User: The target is an alpha/beta hydrolase from Flavobacteriaceae: MKENKPKHQQSLEIPKVILFTARLFEKISPELATQFAMKLFTTPIRYKIPKREFEMDRNSQQELLEIPAIQKKVMLYQYGTGDKKVLLVHGWGGRGTQLVKIADEFLKMGYQVFSFDAPAHGKAPGKTSNMTEFIAAILEIEKKYGPFEYAVGHS

The starting nanobody, numbered sequentially: QVKLEESGGGSVQAGGSLRLSCAASGHTSRRYVMGWFRQVPGKEREGVARITFNGVYTWYADSVRDRFTISQDNAKNTVYLQMNSLKLEDTAIYYCTLAPWGSVPRTDTDGVWGQGTQVTVSS

Structure prediction before any mutation:
């Protein structure tokens, strides 16, 4: 059996201009270099929706949801219908349809699937985010739409 | 204001079939889920079947899976519940429901309920 690199792996290449800029800032001021690095780590790249996610994207109910604790909005996805609910949480740089394969399995088991685009991801507004904002979104969604039988996250 | 009108209930012998209909009148400004709950007197209402407004997703309670089929006619704003191979335990009042997508209307006040239609299965 051959082992290949994952086909869906998103390659992260750091453009030479970013590396040069970071080194220039470090030469001028360590504070500028630190601020530049923090900006990079909190700014996700918005990738196109892959074909395998089109059905979930087309056939979900989608709406912007206010998250008061962070004064930001997320894009809420509601997929299928069911007696019980599951919440899916995408990984950094992902989107609310990222876990479509898991979503489809939960539909087969009779669950309604909820997911969301975190701030600055997918269709949600904003340019930056962090893990605290993912948690705040999860808590607000649980408050408004819970209880969920499971929550499943992507790393 | 949305109103729901159920029809098609009645009496049938075990093993028989019935088809329930629920027509929605009035305007809804949201995408919705329609479906059926049932209630045996003295017990809590339980979900039977649901269908999303676009007809793509359905859900069935385990007790009715493979015997009941929910369907819709969007042109008439009507959902149907085809109940086959009816059992004594299917005897209940069946309520049509309409709620915003993402709501589970068992105790939720933002859903609409019909007045109910009696289904009686006898041996």
């Amino acid at each position: 059996m051959k082992e290949n690199k994952p086909k869906h792996q998103q390659s992260l290449e750091i453009p030479k201009v970013i590396l040069f800029t970071a080194r220039l800032f470090e030469k001028i001021s360590p504070e500028l270099a630190t601020q530049f690095a923090m900006k990079l780590f909190t700014t996700p790249i918005r990738y196109k929706i892959p074909k395998r996610e089109f059905e979930m994207d087309r056939n979900s109910q989608q709406e912007l949801l206010e998250i008061p604790a962070i004064q930001k909005k997320v894009m809420l996805y509601q997929y299928g219908t069911g007696d019980k609910k599951v919440l899916l949480v995408h990984g950094w740089g992902g989107r609310g349809t990222q876990l479509v394969k898991i979503a489809d399995e939960f539909l087969k088991m009779g669950y309604q699937v909820f997911s969301f685009d975190a701030p600055a991801h997918g269709k949600a507004p904003g340019k930056t985010s962090n893990m605290t904002e993912f948690i705040a979104a999860i808590l607000e969604i649980e408050k408004k739409y819970g209880p969920f039988e499971y929550a499943v996250g992507h790393s | 204001q949305v109103k729901l009108e159920e029809s098609g209930g009645g009496s049938v012998q075990a093993g028989g079939s019935l088809r329930l209909s629920c027509a929605a009148s009035g305007h809804t400004s949201r995408r919705y889920v329609m479906g059926w709950f049932r209630q045996v007197p003295g017990k809590e209402r339980e979900g039977v079947a649901r269908i999303t407004f676009n007809g793509v997703y359905t859900w069935y309670a385990d007790s009715v899976r493979d015997r009941f089929t929910i369907s819709q006619d969007n042109a008439k704003n009507t959902v149907y519940l085809q109940m086959n191979s009816l059992k004594l335990e299917d005897t209940a009042i069946y309520y049509c429901t309409l709620a915003p997508w993402g709501s589970v209307p068992r105790t939720d006040t933002d859903g609409v309920w019909g007045q109910g239609t009696q289904v009686t299965v006898s041996s």

Model: Every structure and binding effect here is computed, not measured.

User: What happens with nanobody mutations Asn54 to His, Trp101 to Leu and Gly102 to Asn?

Model: Trp101 rests against target Gln61 and hydrogen-bonds to the Gly80 backbone; Asn54 and Gly102 only graze the target. Predicted binding is sharply reduced, with no reliable placement. The combination hides which mutation is responsible.

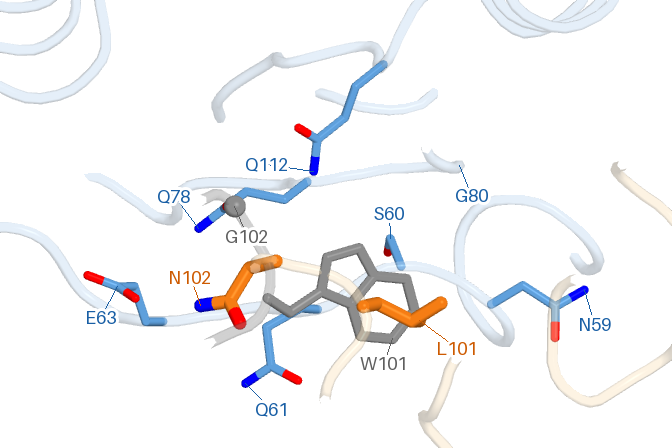
Trp101 to Leu and Gly102 to Asn (old gray, new orange) near target Gln61, Gln78 and Gly80 (blue). Each close-up shows one of several predicted models, with close polar atoms joined by dashes; the description keeps to bonds found in a majority of the models.

User: What about Val104 to Ser?

Model: Val104, in CDR3, brushes target Gly82. The variant is expected to enhance affinity and becomes the incumbent. Serine lightly touches target Asp83, where a small polar group may fit better. Binder Pro105 gains contact with target Gly82 and Asp83, and binder Arg31 forms a salt bridge to Glu63, although some CDR2 contacts go.

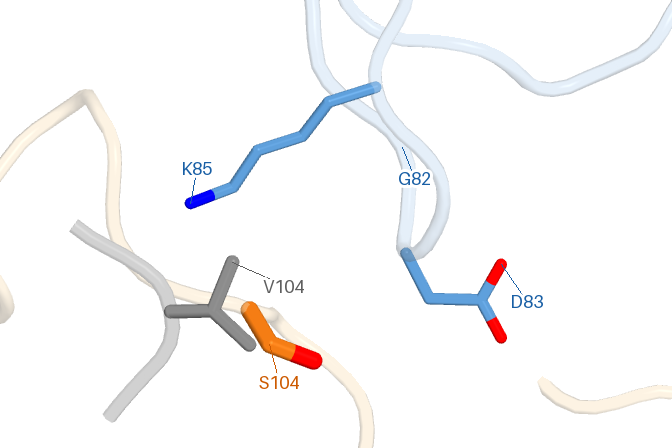
Val104 to Ser near target Gly82 and Asp83.

User: And Thr28 to Ile, Ala99 to Pro and Ser104 to Thr?

Model: Thr28 and Ala99 have no lasting contacts, while Ser104 skims target Asp83. Predicted binding is improved, so all three carry forward. Thr104 now sits against Asp83, which also hydrogen-bonds to binder Arg106's backbone. The added methyl may help, but Ile28 and Pro99 could contribute indirectly.

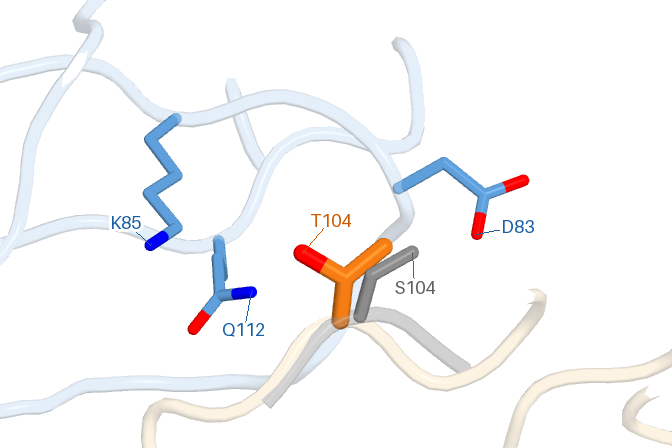
Ser104 to Thr near target Asp83 and Lys85.

User: How does Arg31 to Gln fare?

Model: Arg31, in CDR1, lies against target Gln61. The variant is less likely to bind than the incumbent, by the model. Glutamine hydrogen-bonds to the target's Ser60 backbone, which apparently does not replace the longer side chain's packing.

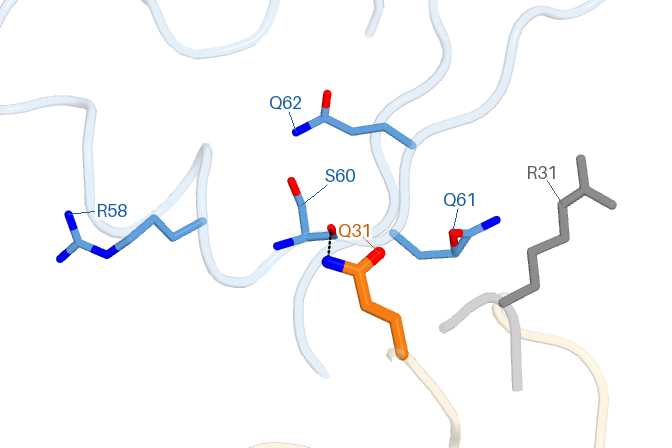
Arg31 to Gln near target Ser60 and Gln61, with the old binder overlaid on the new pose.

User: What does Ser103 to Val do?

Model: Ser103's backbone hydrogen-bonds to target Gln112. Valine is predicted to destabilize the complex greatly, and no dependable pose emerges. Its branched, nonpolar side chain may disturb the shape of CDR3.

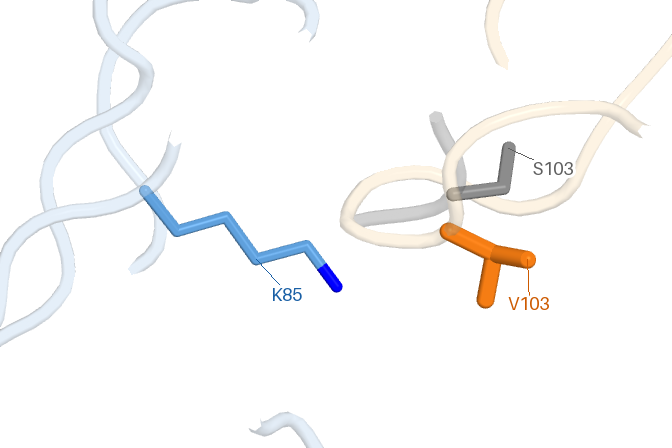
Ser103 to Val near target Lys85.

User: And Arg50 to His?

Model: Arg50, in CDR2, just reaches target Thr81. Predicted binding is much reduced. Histidine packs and hydrogen-bonds with Thr81, but binder Thr104, Pro105 and Arg106 lose contacts with target Gly82 and Asp83. The local gain seems to come at CDR3's expense.

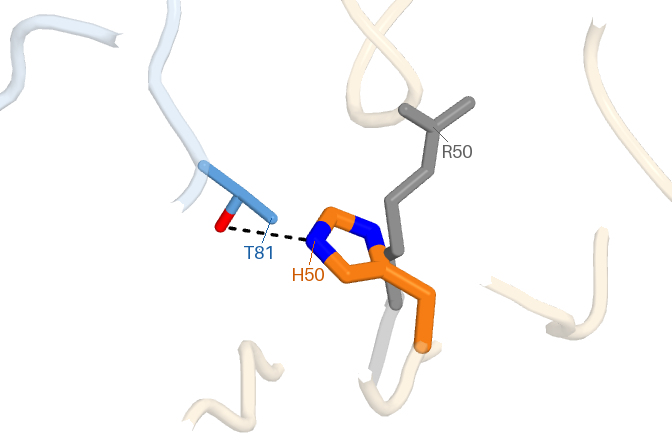
Arg50 to His beside target Thr81.

User: What about Val33 to Asn?

Model: Val33, in CDR1, makes no persistent target contact. The mutation is predicted to stabilize the complex and joins the incumbent. Asn33 hydrogen-bonds to target Gln61, and binder Trp101 gains contact with target Phe114. The amide probably gives Gln61 a polar partner that valine cannot supply.

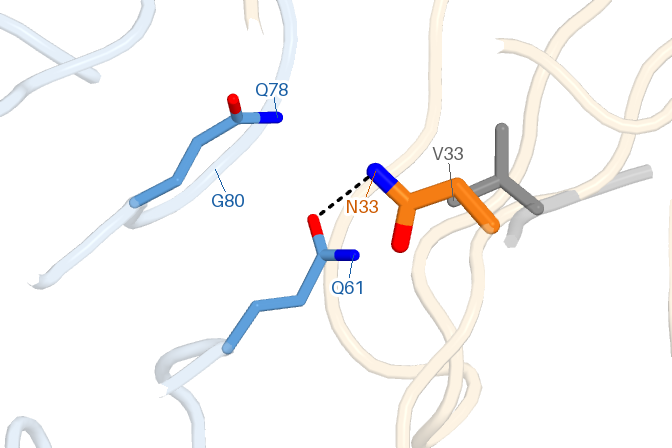
Val33 to Asn near target Gln61 and Gln78.

User: What if Arg50 to His, Phe53 to Leu and Pro105 to Arg come together?

Model: Arg50 grazes target Thr81, Phe53 covers target Asn59 through Gln61, and Pro105 meets target Gly82 and Asp83. The set is expected to reduce affinity greatly. In a shifted pose, His50 contacts Thr81, Leu53 disengages, Arg105 only skims the surface around target Lys85, and binder Trp101 loses some packing. His50 is unfavorable alone in an earlier background, so the others' share is unclear.

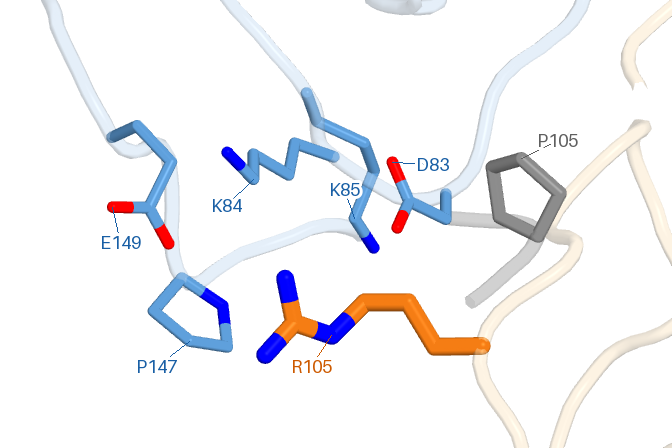
Pro105 to Arg near target Lys84, Lys85 and Glu149, with the old binder overlaid on the new pose.

User: And Gly102 to Ser?

Model: Gly102's backbone hydrogen-bonds to target Gln78 and Lys85. By the model, this variant is far less likely to bind. The nanobody moves, serine holds no steady contact, and binder Trp101 leaves target Gln61 through Glu63. The loop may need glycine's small size or flexibility.

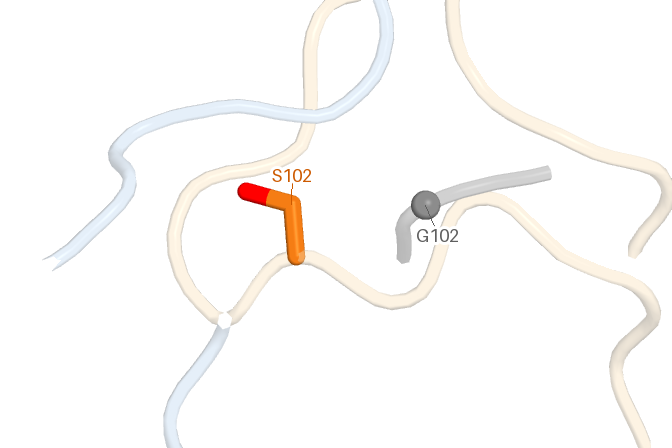
Gly102 to Ser, with the old binder overlaid on the new pose.

User: How about Trp101 to His?

Model: Trp101 nestles among target Gln61 through Glu63, Leu76 through Gln78, Phe114 and Tyr145. Predicted binding is greatly reduced. Histidine keeps Tyr145 and makes a backbone hydrogen bond to Gln78, but neighboring CDR3 bonds to target Lys85 and Gln112 disappear. The smaller, more polar ring probably cannot fill the site.

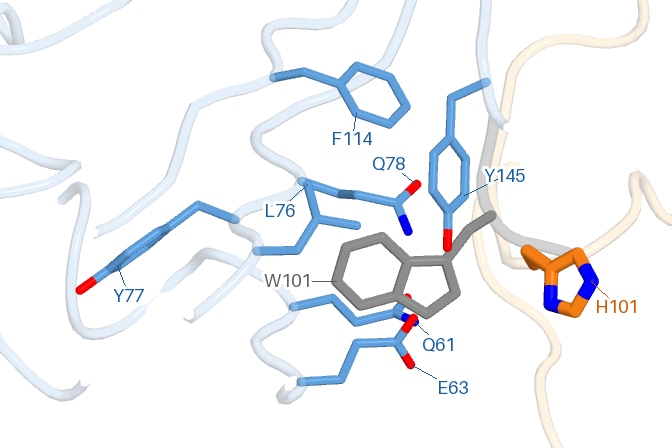
Trp101 to His among target Gln78, Phe114 and Tyr145.

User: What does Thr104 to Lys do?

Model: Thr104 rests on target Asp83. Lysine is predicted to destabilize the complex severely. Despite the opposite charges, it finds no stable partner; the pose shifts and binder Asn33 loses its side-chain bond to target Gln61. A compact residue seems to matter more here than charge.

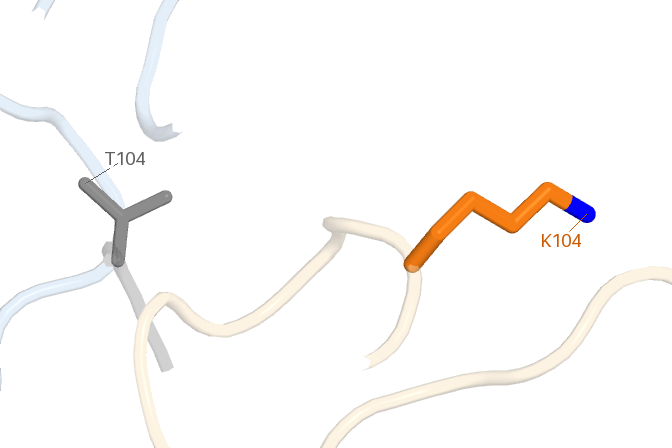
Thr104 to Lys, with the old binder overlaid on the new pose.

User: And Tyr57 to Pro?

Model: Tyr57, in CDR2, contacts target Asn59, Tyr79, Gly80 and Leu107, and hydrogen-bonds to Tyr79. The model makes binding far less likely and cannot place the nanobody reliably. Losing the aromatic ring and its hydroxyl probably removes an anchor.

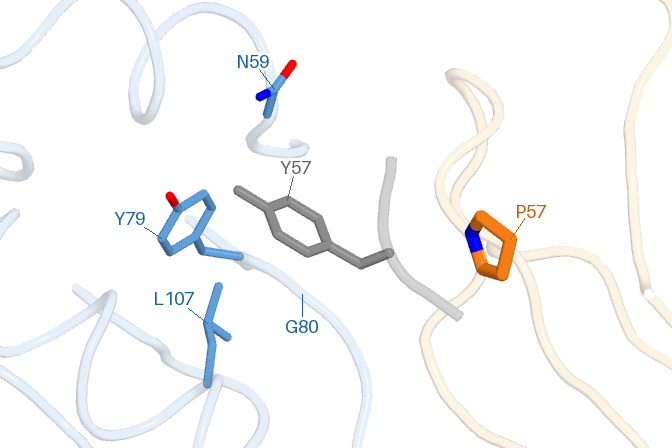
Tyr57 to Pro near target Tyr79 and Leu107, with the variant overlaid on the earlier pose.

User: What about Phe53 to Trp?

Model: Phe53, in CDR2, lies across target Asn59, Ser60 and Gln61. Tryptophan is expected to reduce affinity sharply. It only brushes those residues, suggesting that the larger ring cannot settle as closely.

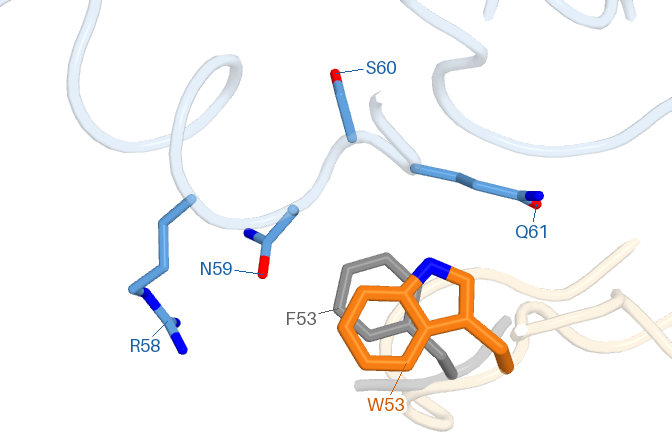
Phe53 to Trp beside target Asn59, Ser60 and Gln61.

User: And Asn54 to Tyr, Pro105 to Ser and Arg106 to Leu?

Model: Asn54 hydrogen-bonds to target Asn59, Pro105 sits against target Gly82 and Asp83, and Arg106 holds Asp83 through a salt bridge and a backbone hydrogen bond. Predicted binding is drastically reduced, without a credible pose. Both CDR2 and CDR3 may lose their grip, but no single mutation can be blamed.

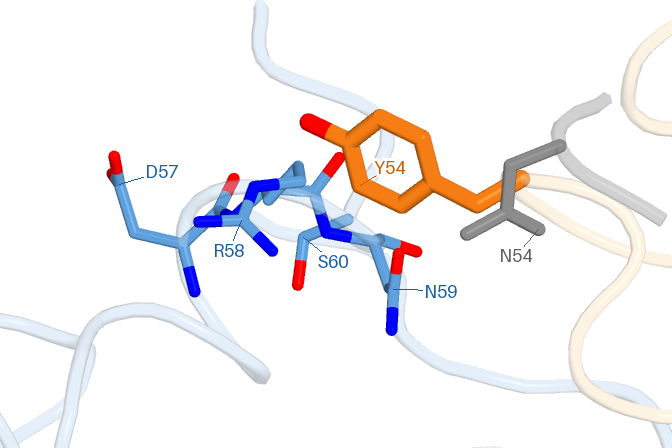
Asn54 to Tyr near target Asn59, with the variant overlaid on the earlier pose.

User: How does Gly102 to Asp fare?

Model: The incumbent's Gly102 bonds to target Gln78 and Lys85 through its backbone. Aspartate is predicted to destabilize the complex strongly. It forms a salt bridge with Lys85, but the pose changes and binder Trp101 loses packing. As with serine, adding a side chain appears to unseat the loop.

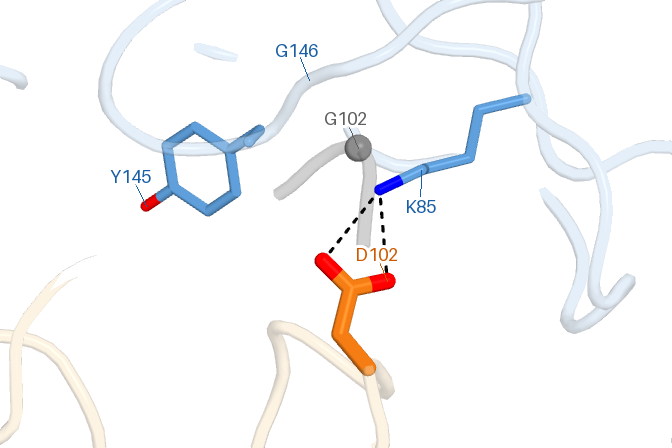
Gly102 to Asp near target Lys85, with the old binder overlaid on the new pose.

User: And Tyr57 to Arg?

Model: Tyr57 lies against target Asn59, Tyr79, Gly80 and Leu107. Arginine is expected to reduce affinity greatly, leaving no trustworthy placement. Since both flexible arginine and rigid proline fare poorly, the missing tyrosine is the likeliest cause.

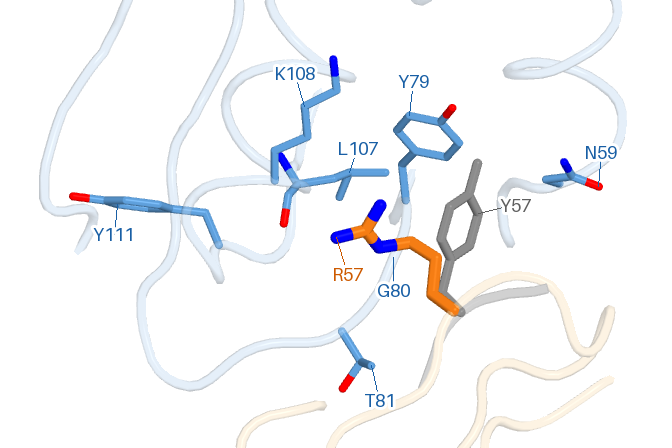
Tyr57 to Arg near target Tyr79, Leu107 and Lys108, with the variant overlaid on the earlier pose.

User: Which design comes out best?

Model: The incumbent carrying Thr28 to Ile, Val33 to Asn, Ala99 to Pro and Val104 to Thr, whose predicted binding is greatly improved over the start: QVKLEESGGGSVQAGGSLRLSCAASGHISRRYNMGWFRQVPGKEREGVARITFNGVYTWYADSVRDRFTISQDNAKNTVYLQMNSLKLEDTAIYYCTLPPWGSTPRTDTDGVWGQGTQVTVSS

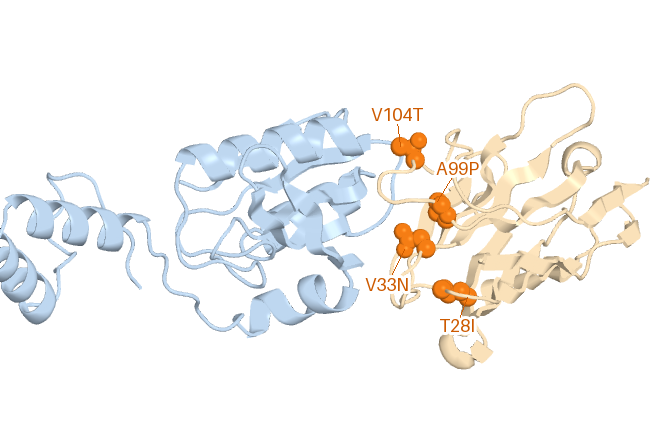
The final complex, with the target pale blue, the nanobody pale orange and its mutated side chains as orange spheres.

User: What does this target want from a binder?

Model: The predictions favor aromatic anchors on the binder: Trp101 between target Gln61, Phe114 and Tyr145, Tyr57 against target Tyr79 and Leu107, and Phe53 over target Asn59 through Gln61. Target Gln61 also suits the binder's Asn33 amide and long Arg31 side chain. In CDR3, they favor Gly102 and Ser103 for backbone hydrogen bonds, then compact, polar Thr104, which joins Pro105 and Arg106 around target Asp83.

They disfavor replacing those aromatics, even with other rings at 53 or 101, along with any tested side chain at 102, valine at 103, lysine at 104 and histidine at 50. In these models, a new hydrogen bond or salt bridge does not make up for unseating CDR3.